The binder, a nanobody, covers a surface of Immunity protein 50 made mostly of loops, with a few strand residues and a small contribution from a helix. Acidic side chains lie there alongside exposed aliphatic and aromatic ones. All structures and outcomes described here come from computation, and none has been measured experimentally.

Target sequence: MNNLPDFIAIYGDLHDALVEQVRTMYAPEGLTLQVTVQCMKQIDEGEWVFLDMTFEHVQEFRLPLDTRTQVIFELTAVVWGDKFVFDFLPRYIPPQGIDEHRESYFYLVCSAFDVRERSMTSI

Starting nanobody sequence: QVQLAESGGGLVQPGGSLRLSCSASGGSFSLSTMGWYRQAPGKQRELVASIYLGDRIITNYADSVKGRFTISRDNVEKRVYLEMNNLKPEDTAVYYCNARHRSTRYWGQGTQVTVSS

In the starting complex, the binder's three complementarity-determining regions (CDRs) face target residues from Asp13 to Glu20 and from Thr69 to Glu74, while its framework lies against target Leu89 to Ile93 and Tyr105. Each mutant is made from, and compared with, the best design so far, called the parent.

## Mutant 1: S32G, N98S and R100K

On this prediction, S32G in CDR1 with N98S and R100K in CDR3 would make binding stronger. Like the arginine before it, binder Lys100 forms salt bridges with target Asp13 and Glu74, makes a backbone hydrogen bond to His15, and rests against His15 and Phe73. Binder Ser98 largely withdraws from target Phe73, and position 32 still only grazes target Asp16. Nearby, binder Thr33 gains a backbone hydrogen bond to that aspartate. No single substitution can be credited, and all three are carried forward.

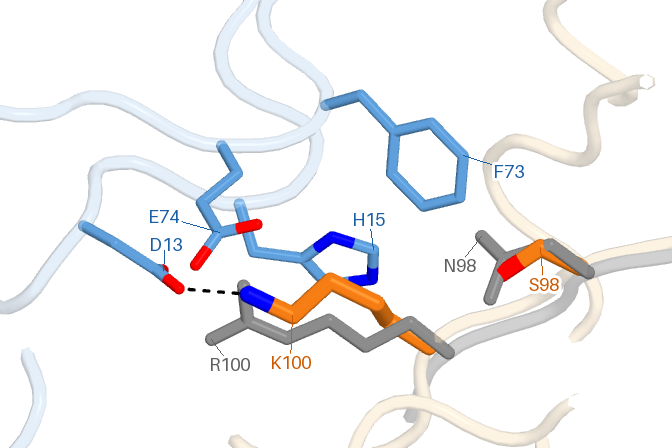
R100K and N98S beside target Asp13, His15, Phe73 and Glu74, with old side chains in gray, new ones in orange and target residues in blue. Dashes in these pictures mark polar contacts in a single prediction; the description keeps to bonds found in a majority of the models.

## Mutant 2: Y52W

Predicted binding strength for the Y52W mutant seems about level with the parent's. At this CDR2 position, tryptophan keeps the tyrosine's contacts with target Leu18 and Val71 and also reaches Asp16. The larger ring apparently fits without adding much, and it is not retained.

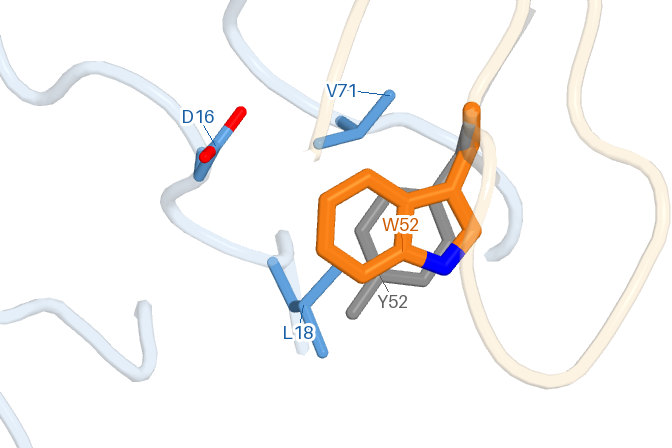
Y52W with target Asp16, Leu18 and Val71.

## Mutant 3: G35R, I58L and R105Y

Together, G35R, I58L and R105Y are expected to leave the nanobody binding far less tightly. In CDR1, Arg35 presses against target Phe73, while Leu58 in CDR2 loses the isoleucine's contact with target Gln70. In CDR3, the new tyrosine trades the arginine's salt bridge with target Glu74 for hydrogen bonds to target Asp13 and the Phe73 backbone. Binder Lys100 also loses its bridge to Glu74. Losing both charge pairs is a plausible cause, though the substitutions cannot be separated. The parent stays.

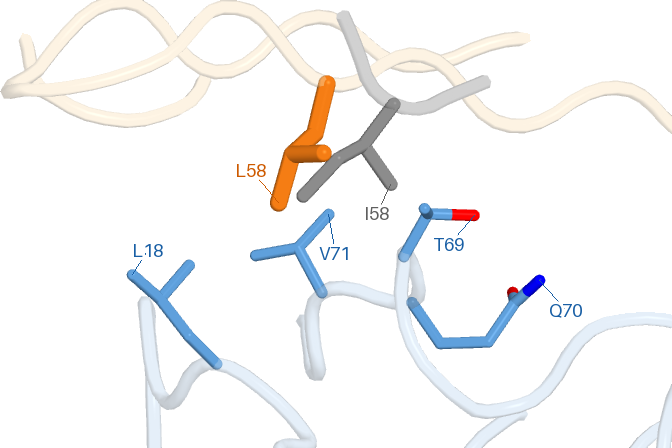
I58L with target Leu18, Thr69, Gln70 and Val71.

## Mutant 4: I58W and S98A

As modelled, I58W with S98A would make little difference to binding. Binder Trp58 gives up contact with target Thr69, but hydrogen-bonds to Gln70 and reaches Leu89. Binder Ala98, like the serine, only brushes target Phe73. Elsewhere, binder Arg56 gains hydrogen bonds to the target backbone, while binder Leu47 parts from target Leu89 and Tyr105. Gains and losses may cancel, and neither substitution is kept.

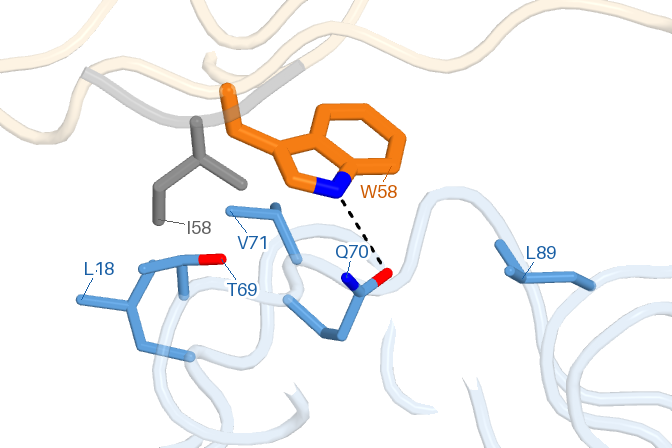
I58W with target Leu18, Thr69, Gln70, Val71 and Leu89.

## Mutant 5: I57V

Computed binding strength for the I57V mutant seems much the same as the parent's. Neither isoleucine nor valine makes lasting contact with the target from this CDR2 position, consistent with a neutral result. The binder keeps Ile57.

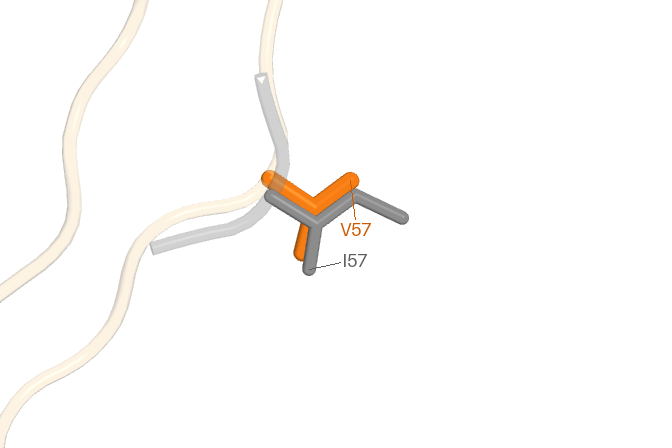
I57V, with no target residue near enough to be drawn.

## Mutant 6: K100E

K100E is predicted to leave the nanobody holding the target much less tightly. The lysine paired with target Asp13 and Glu74, whereas glutamate places a negative charge beside both. It still touches target His15, but loses the backbone hydrogen bond there and the contact with Phe73. Because this substitution stands alone, it is good evidence that the acidic patch disfavors another carboxylate. The lysine is retained.

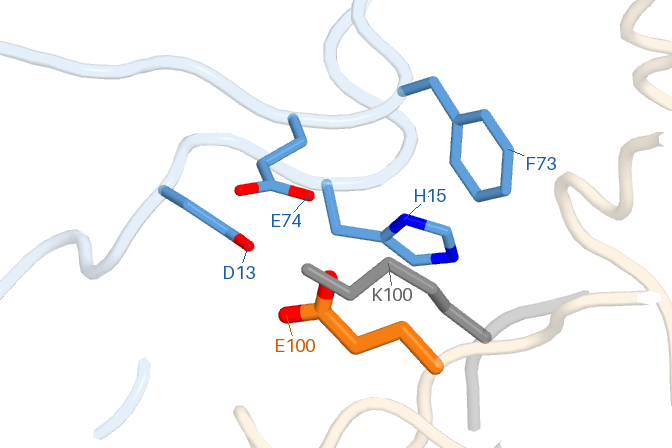
K100E with target Asp13, His15, Phe73 and Glu74.

## Mutant 7: I58A

On this prediction, I58A would strengthen binding. The isoleucine lay against target Thr69, Gln70 and Val71, and alanine keeps only the contact with Val71. However, neighboring binder Thr59 now forms a main-chain hydrogen bond with target Thr69, and framework residues Arg45 and Ala62 settle against target Ile93 and Tyr105, respectively. Bulk was tolerated here in the tryptophan mutant, but a short side chain may let the two backbones approach more closely. This mutant becomes the parent.

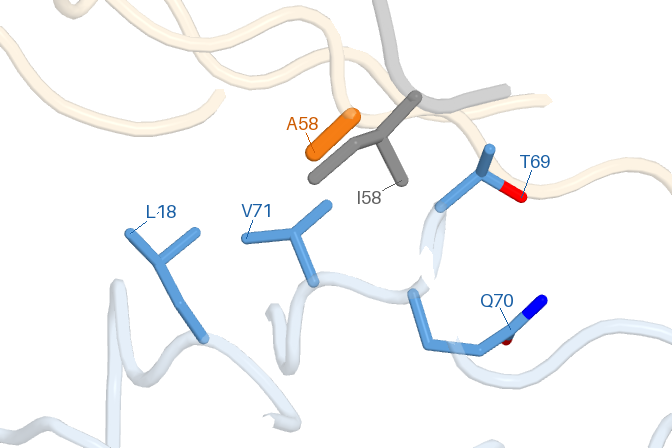
I58A with target Leu18, Thr69, Gln70 and Val71.

## Mutant 8: Y52I and K100S

Modelled binding strength with Y52I and K100S seems far lower than for the parent. Binder Ile52 keeps contact with target Val71 but exchanges Leu18 for Asp16. Binder Ser100 hydrogen-bonds to target Asp16, yet loses the lysine's salt bridge with Asp13 and its contact with Phe73. This fits a preference for a long, positive side chain at binder position 100, although Y52I may share responsibility. Both are discarded.

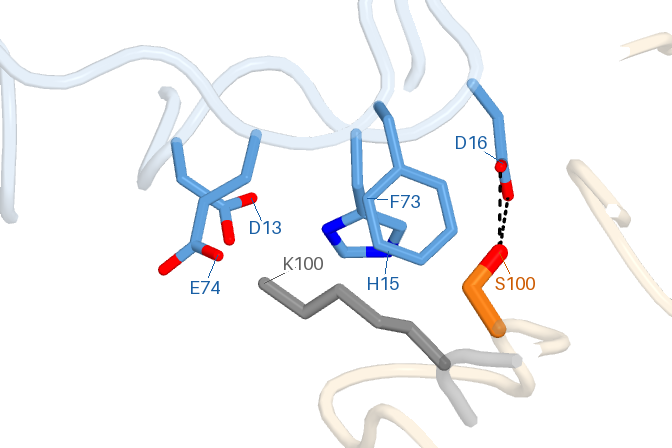
K100S with target Asp13, His15, Asp16, Phe73 and Glu74.

## Mutant 9: A99Y

In the model, A99Y probably leaves the nanobody binding less tightly. The CDR3 alanine only skims target Phe73, and the tyrosine finds no stable partner on the target. Binder Ser50 and Asn60 gain contacts with target Phe73 and Val71, respectively, so the contacts do not explain the decline. The alanine stays.

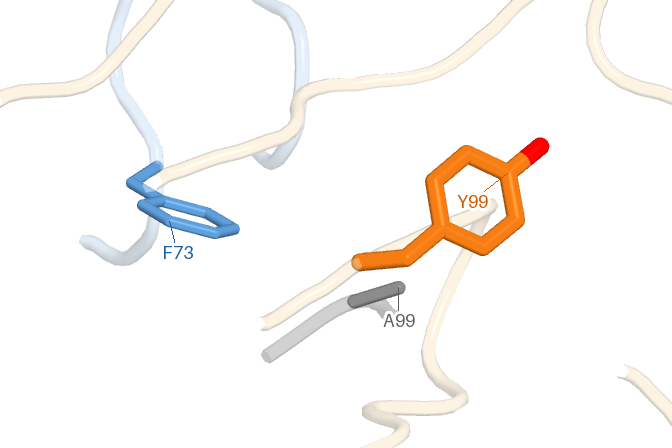
A99Y with target Phe73.

## Mutant 10: G35Y, A58G and R102L

As computed, G35Y, A58G and R102L would make binding much weaker. Binder Tyr35 rests on target Phe73 and hydrogen-bonds to its backbone, while Leu102 in CDR3 makes a backbone hydrogen bond to target His15 that the arginine lacked. Against this, binder Gly58 nearly loses target Val71, and framework residues Tyr37, Glu46 and Leu47 lose packing against target Phe73, Arg91 and Tyr105, respectively. Bulk at position 35 or flexibility at 58 might unsettle the binder's fit, but neither is tested alone. The parent is unchanged.

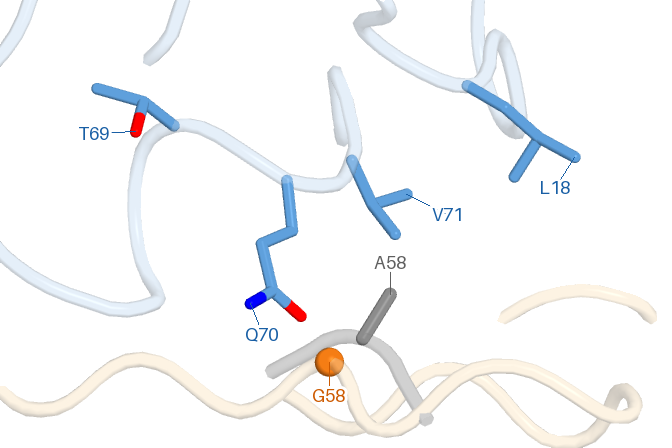
A58G with target Leu18, Thr69, Gln70 and Val71.

## Mutant 11: I51V and R102Y

Predicted affinity with I51V and R102Y seems far below the parent's. In CDR2, Val51 loses the isoleucine's faint contact with target Val71, while binder Tyr102 just reaches target His15, where the arginine had no consistent partner. Farther away, binder Arg45 and Trp107 both lose their packing against target Ile93. That loss may matter, but the direct contacts hardly account for so large a change. Neither substitution is kept.

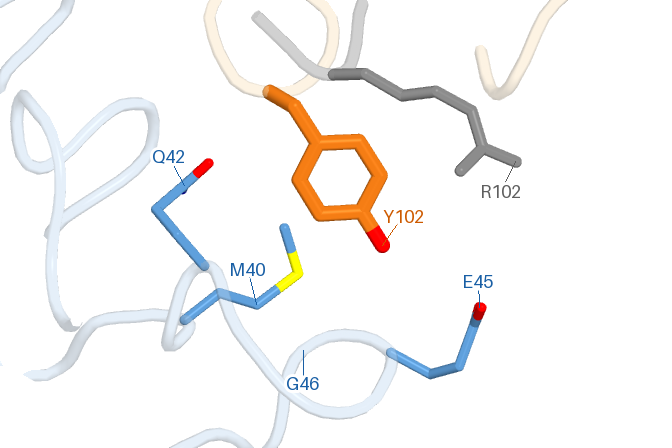
R102Y with target Met40, Gln42, Glu45 and Gly46.

## Mutant 12: S50D and Y52H

The CDR2 pair S50D and Y52H is expected to leave the nanobody binding more tightly. Binder His52 preserves the tyrosine's packing against target Leu18 and Val71 and adds a hydrogen bond to Asp16. Binder Asp50, like the serine, makes only glancing contacts. A compact, polar ring plausibly suits this boundary between hydrophobic and acidic residues, though the histidine's contribution is not isolated. Some contacts disappear, including the backbone hydrogen bond from binder Thr33 to target Asp16. Both substitutions enter the parent.

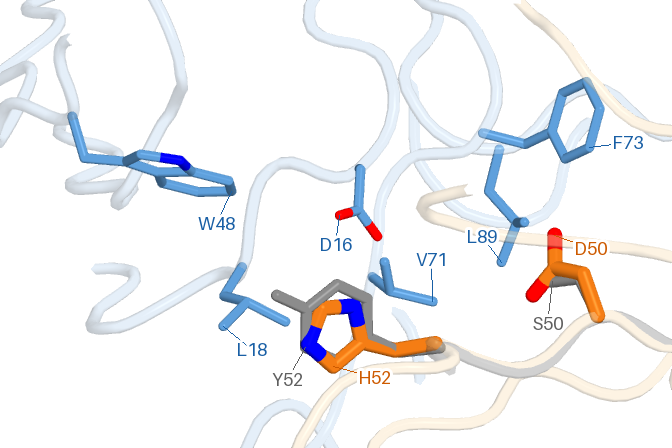
Y52H and S50D with target Asp16, Leu18, Trp48, Val71, Phe73 and Leu89.

## Mutant 13: T33R and H52F

On this prediction, T33R with H52F would weaken binding greatly. In the parent, Thr33 of CDR1 and His52 both hydrogen-bond to target Asp16 and touch Val71. Binder Arg33 instead bonds to the backbone of target Phe73, while binder Phe52 lies against Asp16 with no side-chain donor to offer it. The main-chain bond between binder Thr59 and target Thr69 also disappears. Depriving the aspartate of both partners is a likely contributor, and the parent stands.

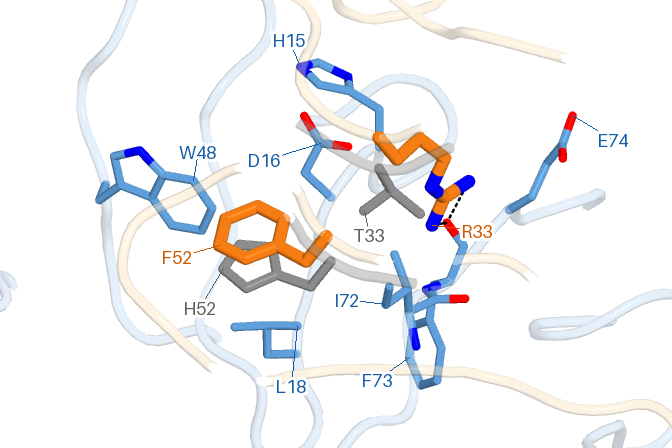
T33R and H52F with target His15, Asp16, Leu18, Trp48, Ile72, Phe73 and Glu74.

## Mutant 14: R56L

Computed binding strength for the R56L mutant seems far lower than for the parent. Arg56 of CDR2 forms a salt bridge with target Glu20, hydrogen-bonds to the backbones of Val19 and Arg68, and lies against Leu18. The mutant cannot be placed reliably on the target, so its contacts are unknown. Leucine can supply neither the charge nor the side-chain hydrogen bonds, which suggests that the arginine is an anchor. It is retained.

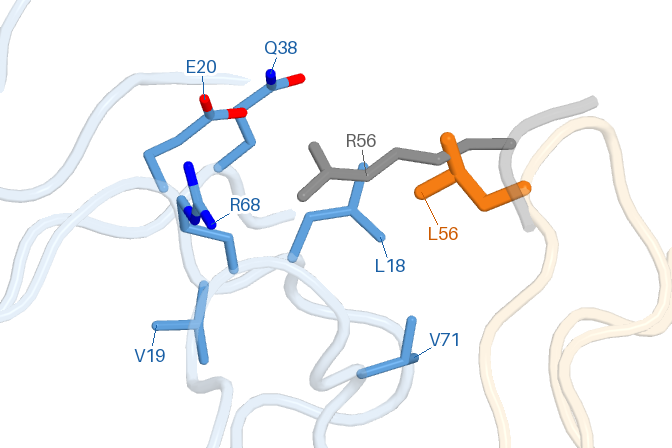
R56L with target Leu18, Val19, Glu20, Gln38, Arg68 and Val71.

## Mutant 15: S103G and R105V

S103G and R105V, both in CDR3, are predicted to leave the nanobody bound much more loosely. Binder Gly103 loses only a marginal contact with target Gln42. Binder Val105 still touches target Phe73 but cannot maintain the salt bridge with Glu74, and binder His52 loses its hydrogen bond to target Asp16. As in mutant 3, removing the arginine accompanies a large decline, suggesting without proving that its charge matters. Neither substitution is adopted.

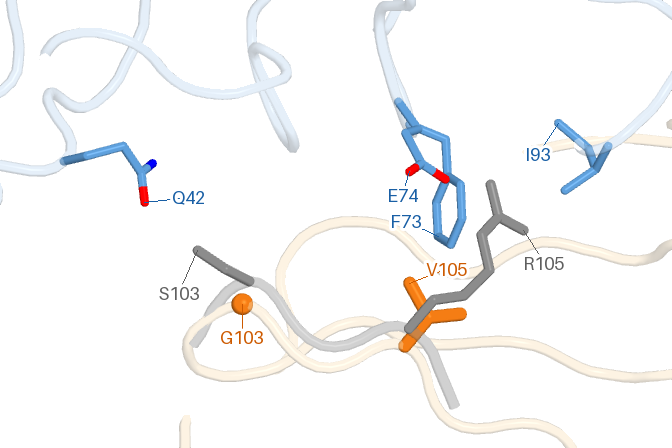
R105V and S103G with target Gln42, Phe73, Glu74 and Ile93.

## Mutant 16: T33K and G35K

As modelled, T33K with G35K would make binding far weaker. In the parent, binder Thr33 hydrogen-bonds to target Asp16 and sits against Val71 and Phe73, while binder Gly35 scarcely meets Phe73. The mutant yields no trustworthy arrangement of the complex, so its contacts cannot be read. Two long, charged side chains may be hard to accommodate in this partly hydrophobic spot, despite the acidic residues nearby. The parent is kept.

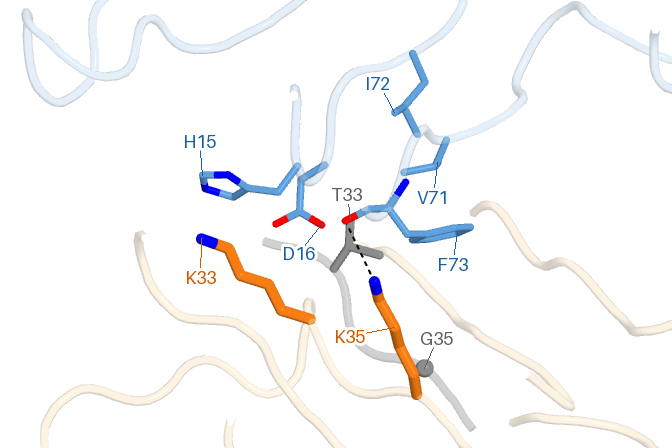
T33K and G35K with target His15, Asp16, Val71, Ile72 and Phe73.

## The resulting design and the target's preferences

The best design overall is mutant 12, which carries S32G, S50D, Y52H, I58A, N98S and R100K. It is predicted to bind far better than the starting nanobody, and its interface is modelled with confidence.

Final sequence: QVQLAESGGGLVQPGGSLRLSCSASGGSFSLGTMGWYRQAPGKQRELVADIHLGDRIATNYADSVKGRFTISRDNVEKRVYLEMNNLKPEDTAVYYCSAKHRSTRYWGQGTQVTVSS

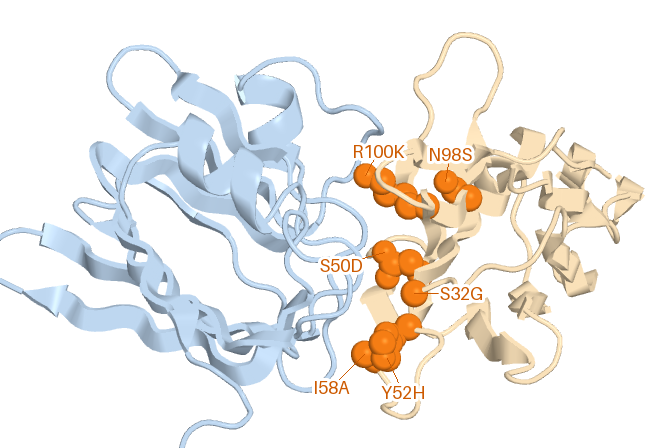
The whole final complex, with the target in pale blue, the binder in pale orange and side chains that differ from the start as orange spheres.

The predictions favor long, positive side chains at particular binder sites: Arg56 facing target Glu20, Lys100 between target Asp13 and Glu74, and Arg105 beside target Glu74. Single substitutions support the first two, while the third rests on combined changes. They also favor compact hydrogen-bonding residues, binder Thr33 and His52, where target Asp16 meets hydrophobic surface. Alanine is preferred at binder position 58, where it accompanies backbone pairing with target Thr69.

The framework completes the modelled interface, although its contacts are untested by substitution. Binder Arg45 and Leu47 pair with the backbone of target Ile93 and Arg91, binder Glu46 forms a salt bridge with that arginine, and binder Tyr37 and Trp107 lie against that isoleucine.

The predictions disfavor a negative charge at binder position 100, leucine at 56 and tyrosine at 99. Less certainly, they disfavor large side chains at 33 and 35, even positive ones. What they reward on this acidic surface is positive charge placed where it can reach a carboxylate, with modest side chains where the two proteins come close.